Biochemist: The target is a CMP/dCMP-type deaminase domain-containing protein from Pocilloporidae.

Its sequence is: MSTYAPTKEEKERFMSRAIELSAEGAFKGHGGPYGAVVVKNGKIVGEGYNRVLVDCDPSAHGEVVAIRNAGKNLGTFELTGCSLYTNFEPCPMCGATIWWSKLDRVYYAQPVKGSTVHHEENQAQVLNFVVTPIDKRSIPGDRLRVKQGRHLTSLKNI

The starting minibinder is: MRFPGDEGLSLRERVAQRSAAWREEYARLLAALRRRRARGTETPSARLRAQLAFSSRMLRSFADLF

Predicted complex (target, then binder):
């Protein structure tokens, strides 16, 4: 296992790159001004910026794109030994992606608290939606039931 | 930074309007950073502080679009 720990100057350099990416994506009209990098052993192994408009993909946040690219570049979905640097605090969707990626650590520059009323309200609404029981959500979910003889079969393999 | 009213503009048009304005602002940031480096006064911390100030303003300007 690597024992790499970033210096203060390395953290600053990686965050600087995340900010550059956030600006690049916004200038191109590809999405909002959100950027991120994934770092392993002092090297950037994946970069991303928000591409929701250009890719027509509501999940294409800077963090998600950077994680996808890191996974592709490393040939694995498990990003142990990696850290994520992003210019804005990850939303609940990106938080879940970070969870599944097994990243060791996240660094963010701008917290959602104190940023804008819009950011605070939106993140709170997304969080509340995902923690609400599925039958109580504003976009409801239902269990798909498959009859097999006289017993219900779980869909847990889908 | 302030923009004309967004009534009647599509999301793509509103993003384009903000992008054009912030491209000019970023160019000014890069010029300022180049001057600090030429004077020997740029440190990694000073560079990041300037970038964070820029990023914070840009995030606020785009906040209602995303």
């Amino acid at each position: 296992m690597s024992t790499y720990a970033p210096t203060k100057e390395e953290k600053e350099r990686f965050m600087s790159r995340a900010i550059e990416l956030s600006a690049e994506g916004a200038f191109k009209g590809h999405g909002g001004p959100y950027g991120a990098v994934v770092v392993k052993n002092g090297k950037i192994v994946g970069e991303g910026y928000n591409r929701v408009l250009v890719d027509c993909d509501p999940s294409a946040h800077g963090e998600v794109v950077a994680i996808r690219n890191a996974g592709k570049n490393l040939g694995t979905f498990e990003l142990t030994g990696c850290s994520l640097y992003t210019n804005f605090e990850p939303c609940p969707m990106c938080g879940a992606t970070i969870w599944w990626s097994k990243l060791d650590r996240v660094y963010y520059a701008q917290p959602v608290k104190g940023s804008t009323v819009h950011h605070e309200e939106n993140q709170a609404q997304v969080l509340n939606f995902v923690v609400t029981p599925i039958d109580k959500r504003s976009i409801p979910g239902d269990r798909l039931r498959v009859k097999q003889g006289r017993h219900l079969t779980s869909l847990k393999n889908i | 930074m302030r923009f004309p009213g967004d009534e009647g503009l599509s999301l793509r048009e509103r993003v384009a309007q903000r992008s054009a304005a912030w491209r000019e602002e970023y160019a000014r940031l890069l010029a300022a950073l180049r001057r600090r480096r030429a004077r020997g006064t740029e440190t990694p911390s000073a560079r990041l502080r300037a970038q964070l100030a820029f990023s914070s303003r840009m995030l606020r300007s785009f906040a209602d679009l995303f």

All structures and outcomes here come from comparing computed models, not from measurements.

The first candidate makes Leu11Thr, Leu48Gln and Ser55Met in the binder. Leu11 touches target Leu53, Leu48 meets target Glu12 and Met15, and Ser55 contacts target Ile19 and hydrogen-bonds to Asn87. Is it predicted to bind more strongly?

Structural biologist: No, it appears to bind far more weakly. It has no reliable placement on the target, so its contacts cannot be read. Losing two hydrophobic side chains may contribute, as may crowding at position 55.

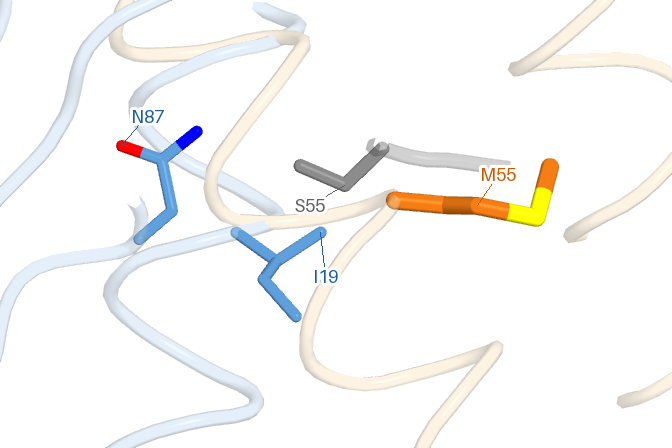
Ser55Met overlaid on the earlier pose near target Ile19 and Asn87, with the old side chain gray, the new orange and target residues blue. In every panel, a dashed line is a polar contact in that particular model; the text goes by what most predictions agree on, which may be fewer bonds.

Biochemist: Binder Arg23 touches target Phe27 and hydrogen-bonds to its backbone, while the terminal Phe66 rests against target Gly31, Gly32, Val52 and Leu53. Do Arg23Met and Phe66Tyr tighten predicted binding?

Structural biologist: No, they loosen it. Met23 keeps the contact but cannot make the bond. Tyr66 hydrogen-bonds to the Gly32 backbone but leaves the other three partners, suggesting that a hydroxyl suits this nonpolar patch poorly.

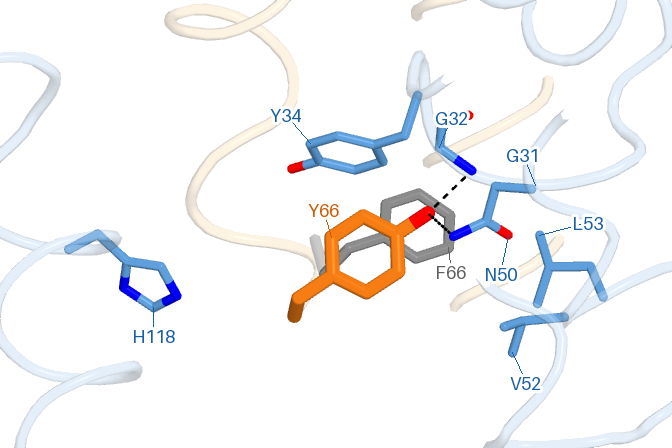
Phe66Tyr beside target Gly31, Gly32, Val52 and Leu53.

Biochemist: Leu59, in the binder's second helix, touches target Pro33, Tyr34, Phe88 and Gln110. Should we expect improvement from Leu59Arg?

Structural biologist: No, expect no meaningful change. Arginine loses Pro33, keeps the others and hydrogen-bonds to Gln110. Its hydrocarbon stem probably stands in for leucine.

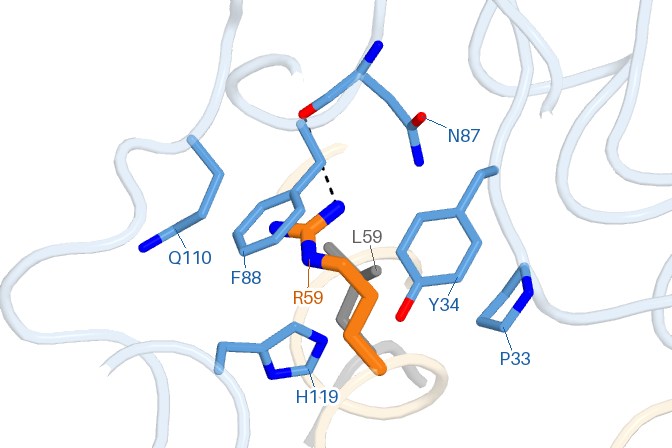
Leu59Arg among target Pro33, Tyr34, Phe88 and Gln110.

Biochemist: In the first helix, Ser19 and Arg23 both touch target Phe27, and bond to the backbone of target Ala26 and Phe27, respectively. Are Ser19Pro and Arg23His predicted to strengthen binding?

Structural biologist: No, it appears much weaker. Both hydrogen bonds vanish, and His23 only grazes Phe27. Proline may also distort the helix.

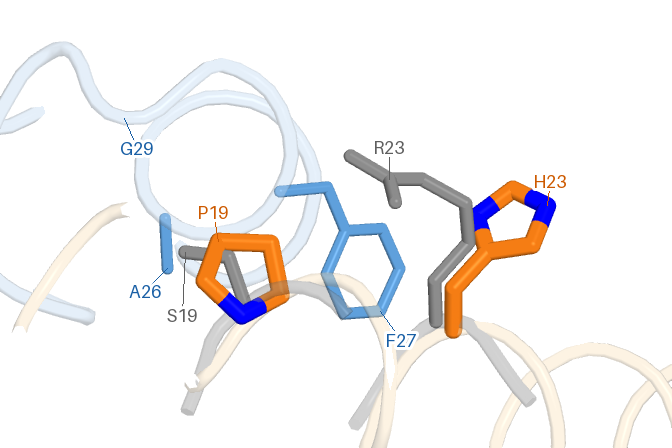
Ser19Pro and Arg23His near target Ala26, Phe27 and Gly29.

Biochemist: Binder Arg12 hydrogen-bonds to the backbone of target Leu53, Ser45 bonds to target Glu12, and Leu52 touches target Ile19. Do Arg12Lys, Ser45Pro and Leu52Phe give tighter modelled binding?

Structural biologist: No, looser. Lys12 finds no lasting partner, Pro45 merely touches Glu12, and Phe52 shifts to target Ala109 and Gln110. The lost hydrogen bonds are a plausible cause; proline has no backbone NH to donate.

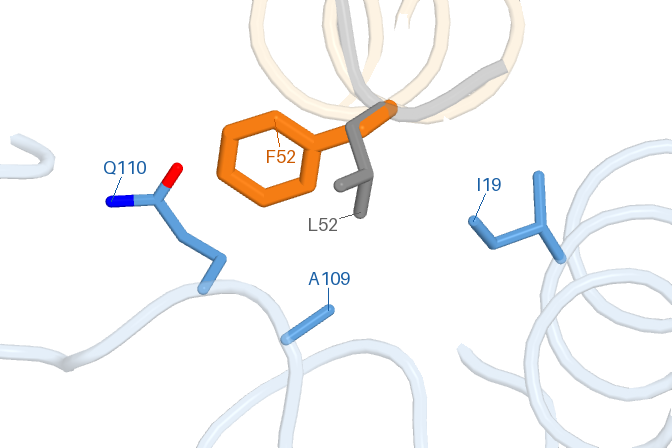
Leu52Phe with target Ile19, Ala109 and Gln110.

Biochemist: Binder Ser56 only brushes target Gln110. Should we expect Ser56Leu to help?

Structural biologist: No, expect much the same binding. Leucine settles against Gln110, but binder Met58 and Leu59 lose target Ala23 and Pro33, respectively, perhaps cancelling the gain.

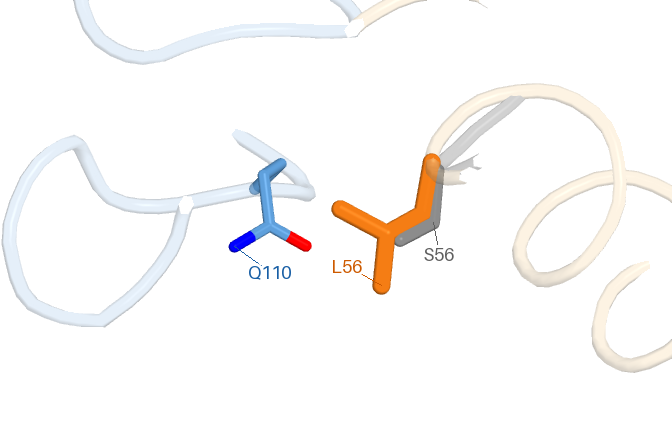
Ser56Leu beside target Gln110.

Biochemist: Asp64, near the end of the second helix, hardly reaches target His118. Is Asp64Pro predicted to bind more strongly?

Structural biologist: Yes, it appears stronger, and becomes the current lead. Proline also hardly reaches His118, so contacts do not explain this. Removing a charge or restricting the backbone there might help.

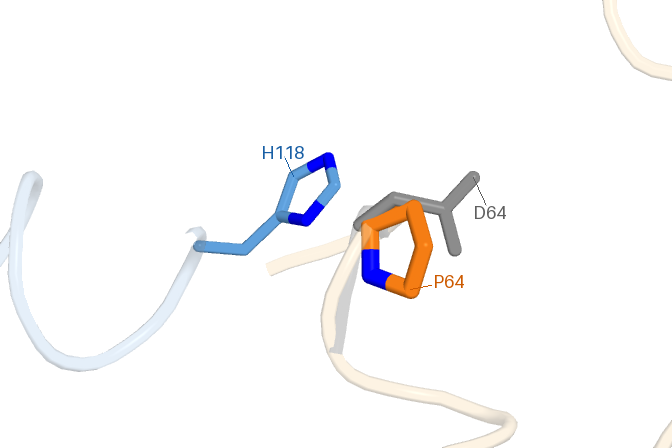
Asp64Pro near target His118.

Biochemist: Binder Phe62 lies against target Ala26 and Pro33. Does the Phe62Trp model bind more tightly than the current lead?

Structural biologist: No, it is predicted to bind about as tightly. Tryptophan keeps both partners and adds target Gly32, so either aromatic ring seems adequate.

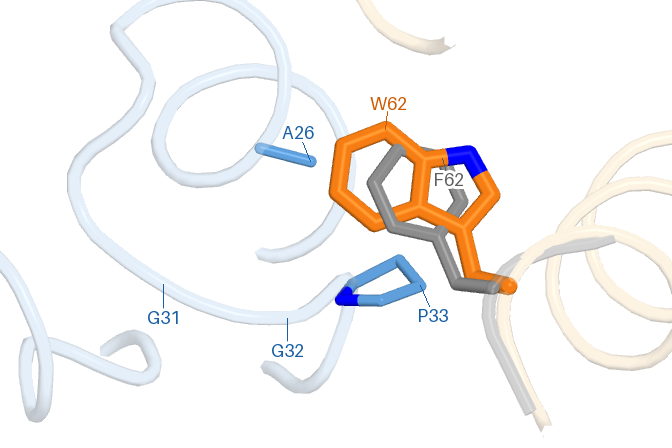
Phe62Trp against target Ala26, Gly32 and Pro33.

Biochemist: In the second helix, Leu52 touches target Ile19 and Ala109, Ser55 meets target Ile19 and Asn87, and Met58 contacts target Ala23 and Pro33. Should we expect improvement from Leu52Ile, Ser55Asn and Met58Leu?

Structural biologist: Yes, improvement is expected, and all three join the current lead. Ile52 retains only Ala109. Asn55 keeps serine's contacts and adds a hydrogen bond to target Ser22, while Leu58 adds target Phe27. An amide bridging two polar partners could explain the gain, but no substitution is tested alone.

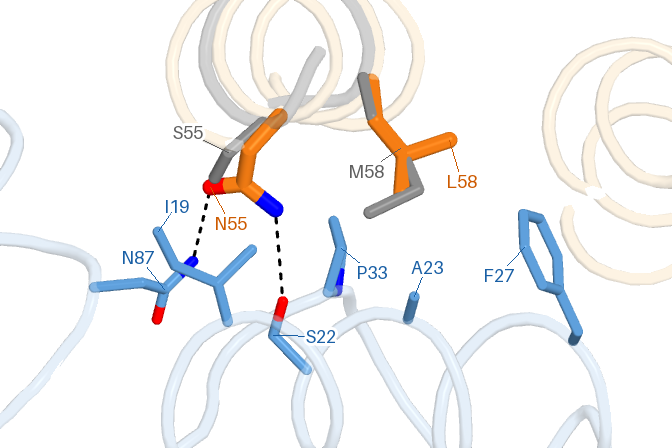
Met58Leu and Ser55Asn with target Ser22, Phe27, Pro33 and Asn87.

Biochemist: Binder Gln51 touches target Ile19 and hydrogen-bonds to both the side chain and backbone of target Ser16. Binder Ala63 sits against target Thr116 and His119. Are Gln51Glu and Ala63Leu predicted to strengthen binding?

Structural biologist: No, it appears far weaker. Glu51 loses the backbone bond and puts negative charge near target Glu20, whose salt bridge to binder Arg47 disappears. Leu63 loses Thr116. Repulsion and bulk may both contribute.

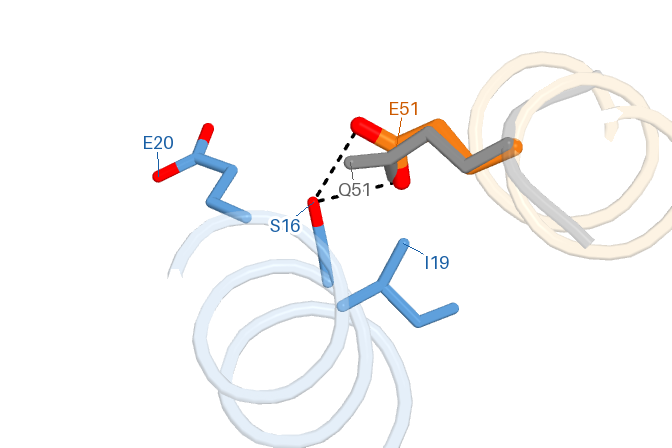
Gln51Glu near target Ser16, Ile19 and Glu20.

Biochemist: Ala63Met replaces that same alanine, and Phe66Tyr alters the ring covering target Gly31, Gly32, Val52 and Leu53. Is predicted binding tighter with both?

Structural biologist: No, it is looser. Met63 trades target Thr116 for His118, and Tyr66 again bonds to Gly32 while leaving its other partners. Binder Leu59 also loses target Phe88 and Gln110, so poorer packing is a likely cause.

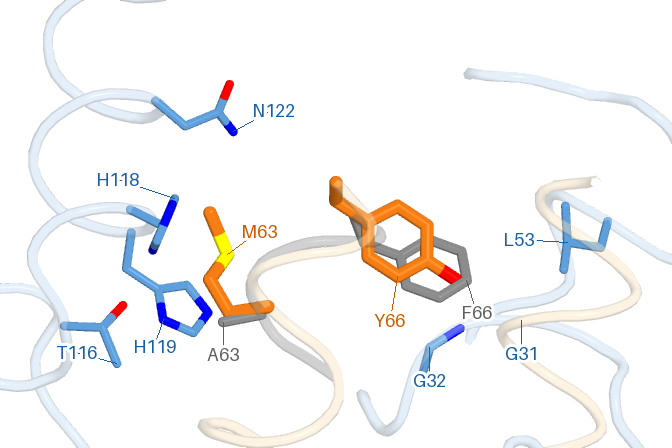
Phe66Tyr and Ala63Met near target Gly32, Leu53, Thr116 and His118.

Biochemist: Should we expect Ala63Thr alone, beside target Thr116 and His119, to improve the binder?

Structural biologist: No, expect a decline. Threonine keeps both partners, adds target His118 and hydrogen-bonds to His119, so the contacts offer no explanation. Its branched side chain may suit the helix or this close approach less well.

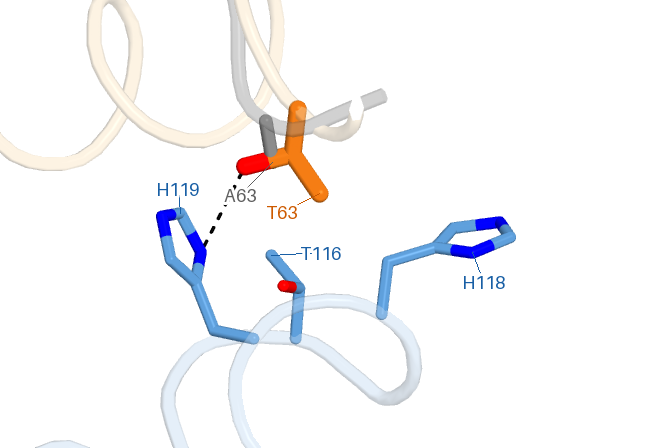
Ala63Thr beside target Thr116, His118 and His119.

Biochemist: Binder Val15 touches target Gly29 and Leu53, and Gln51 bonds to target Ser16. Are Val15Met and Gln51Asn predicted to give stronger binding?

Structural biologist: No, it appears weaker. Met15 exchanges Gly29 for target Gly31. Asn51 bonds to target Ser16 and Glu20 but misses the Ser16 backbone, perhaps because it is shorter. Binder Phe66 also loses Gly31, so either substitution could matter.

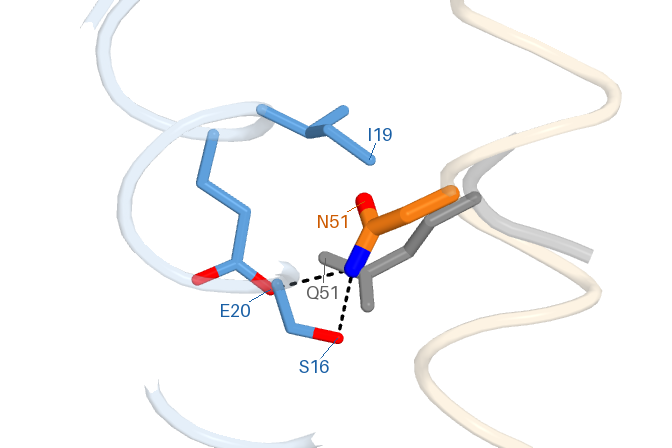
Gln51Asn with target Ser16, Ile19 and Glu20.

Biochemist: Binder Leu48 covers target Glu12, Met15 and Ser16, while Ala63 meets target Thr116 and His119. Do Leu48Thr and Ala63Tyr tighten modelled binding?

Structural biologist: No, they loosen it greatly. Thr48 hydrogen-bonds to Ser16 but loses Met15, Tyr63 swaps His119 for target His118, and binder Asn55 loses its bond to target Ser22. Less hydrophobic cover at one end and more bulk at the other may unseat the helix.

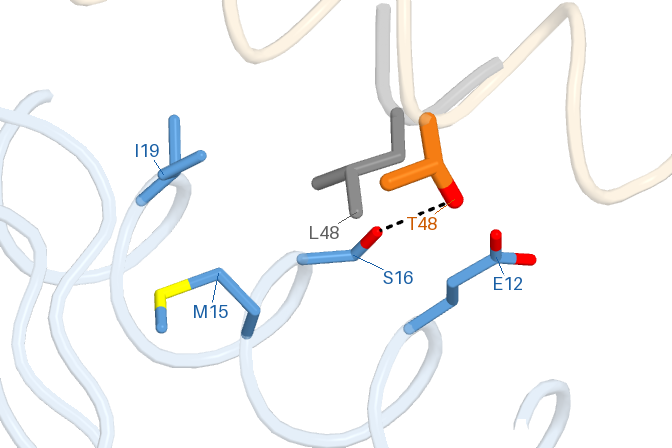
Leu48Thr near target Glu12, Met15 and Ser16.

Biochemist: Binder Ser19 bonds to the backbone of target Ala26 and touches target Phe27. Should we expect a gain from Ser19Trp?

Structural biologist: No, expect a decline. Tryptophan bonds to the Phe27 backbone instead, and binder Arg23 loses its own bond there. The rigid ring may fit this edge awkwardly.

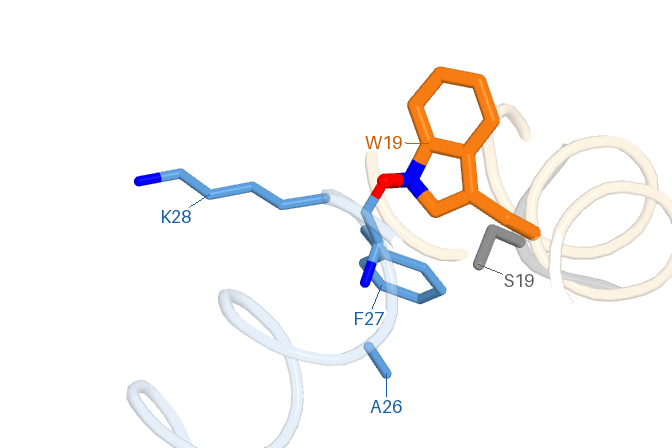
Ser19Trp beside target Ala26, Phe27 and Lys28.

Biochemist: Ser19Arg replaces that same serine, and Ser45Ala removes a hydroxyl that bonds to target Lys8 and Glu12. Is this candidate predicted to bind more strongly?

Structural biologist: Yes, it appears stronger, and both substitutions enter the current lead. Ala45 keeps the backbone bond to Glu12. Arg19 takes over the bond to target Phe27 just as tryptophan does, so that alone cannot explain the gain. Its flexible chain also reaches target Gly29, which may help, though Ala45 could deserve the credit.

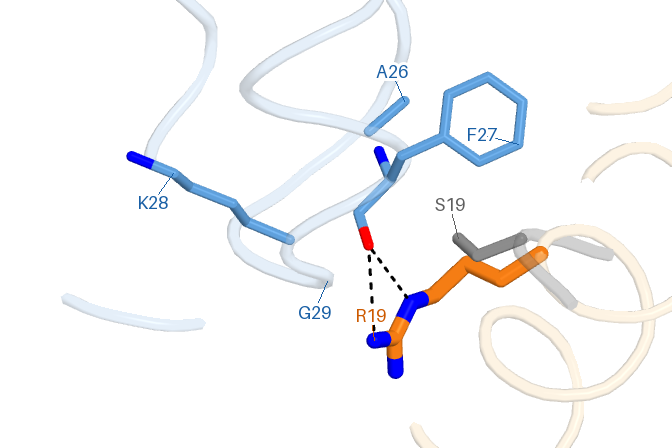
Ser19Arg near target Ala26, Phe27 and Gly29.

Biochemist: Binder Asn55 touches target Ile19 and bridges Ser22 and Asn87, while binder Leu58 contacts target Phe27 and Pro33. Do Asn55Tyr and Leu58Val tighten predicted binding?

Structural biologist: No, it is far looser. Tyr55 bonds to Asn87 and the Pro33 backbone but loses Ser22 and Ile19, and Val58 loses Phe27. Tyrosine is probably too large here, and valine may be too short.

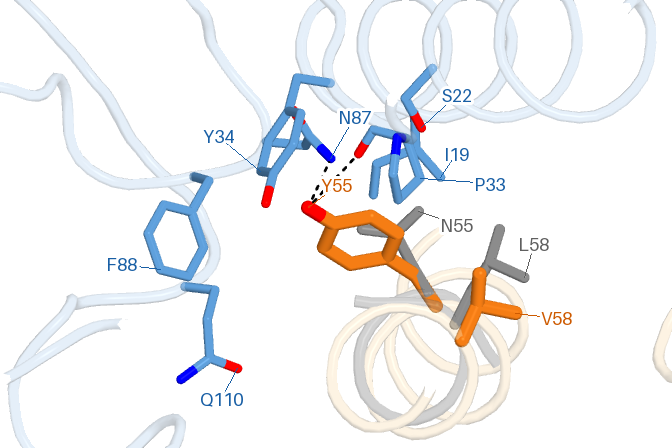
Asn55Tyr and Leu58Val among target Ile19, Ser22, Pro33 and Asn87.

Biochemist: Which design comes out best?

Structural biologist: The one carrying Ser19Arg, Ser45Ala, Leu52Ile, Ser55Asn, Met58Leu and Asp64Pro. It is predicted to bind far better than the start, with a confidently modelled interface.

Its sequence is: MRFPGDEGLSLRERVAQRRAAWREEYARLLAALRRRRARGTETPAARLRAQIAFNSRLLRSFAPLF

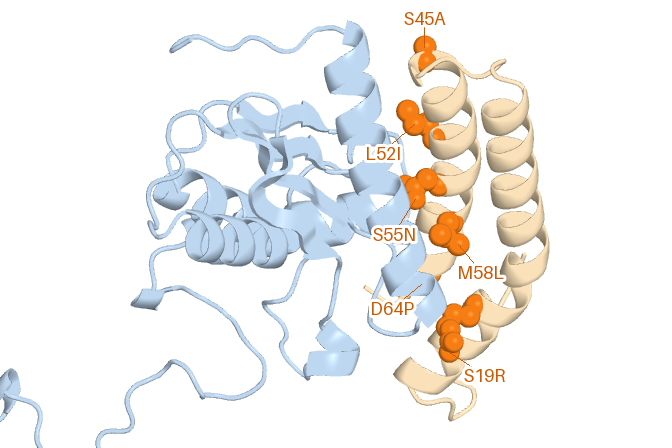
The final complex, with the target pale blue, the binder pale orange and changed side chains as orange spheres.

Biochemist: What does this target want from a binder?

Structural biologist: The predictions favor a second helix that mixes hydrophobic packing with well-placed polar groups. Binder Leu48 covers target Met15, binder Leu58, Leu59 and Phe62 surround target Pro33, and the terminal Phe66 meets target Val52 and Leu53. Binder Gln51 offers an amide to target Ser16, binder Asn55 offers one to target Ser22 and Asn87, and binder Arg47 pairs with target Glu20. Proline is favored at 64, while Arg19, Ala45, Ile52, Asn55 and Leu58 are supported only in combinations. Arginine at 59 and tryptophan at 62 are tolerated.

The predictions disfavor threonine at 63 and tryptophan at 19. With less certainty, because the substitutions come in groups, they also argue against larger residues at 63, polar ones at 48, an acid or shorter amide at 51, bulk at 55, tyrosine at 66, and proline at 19 or 45.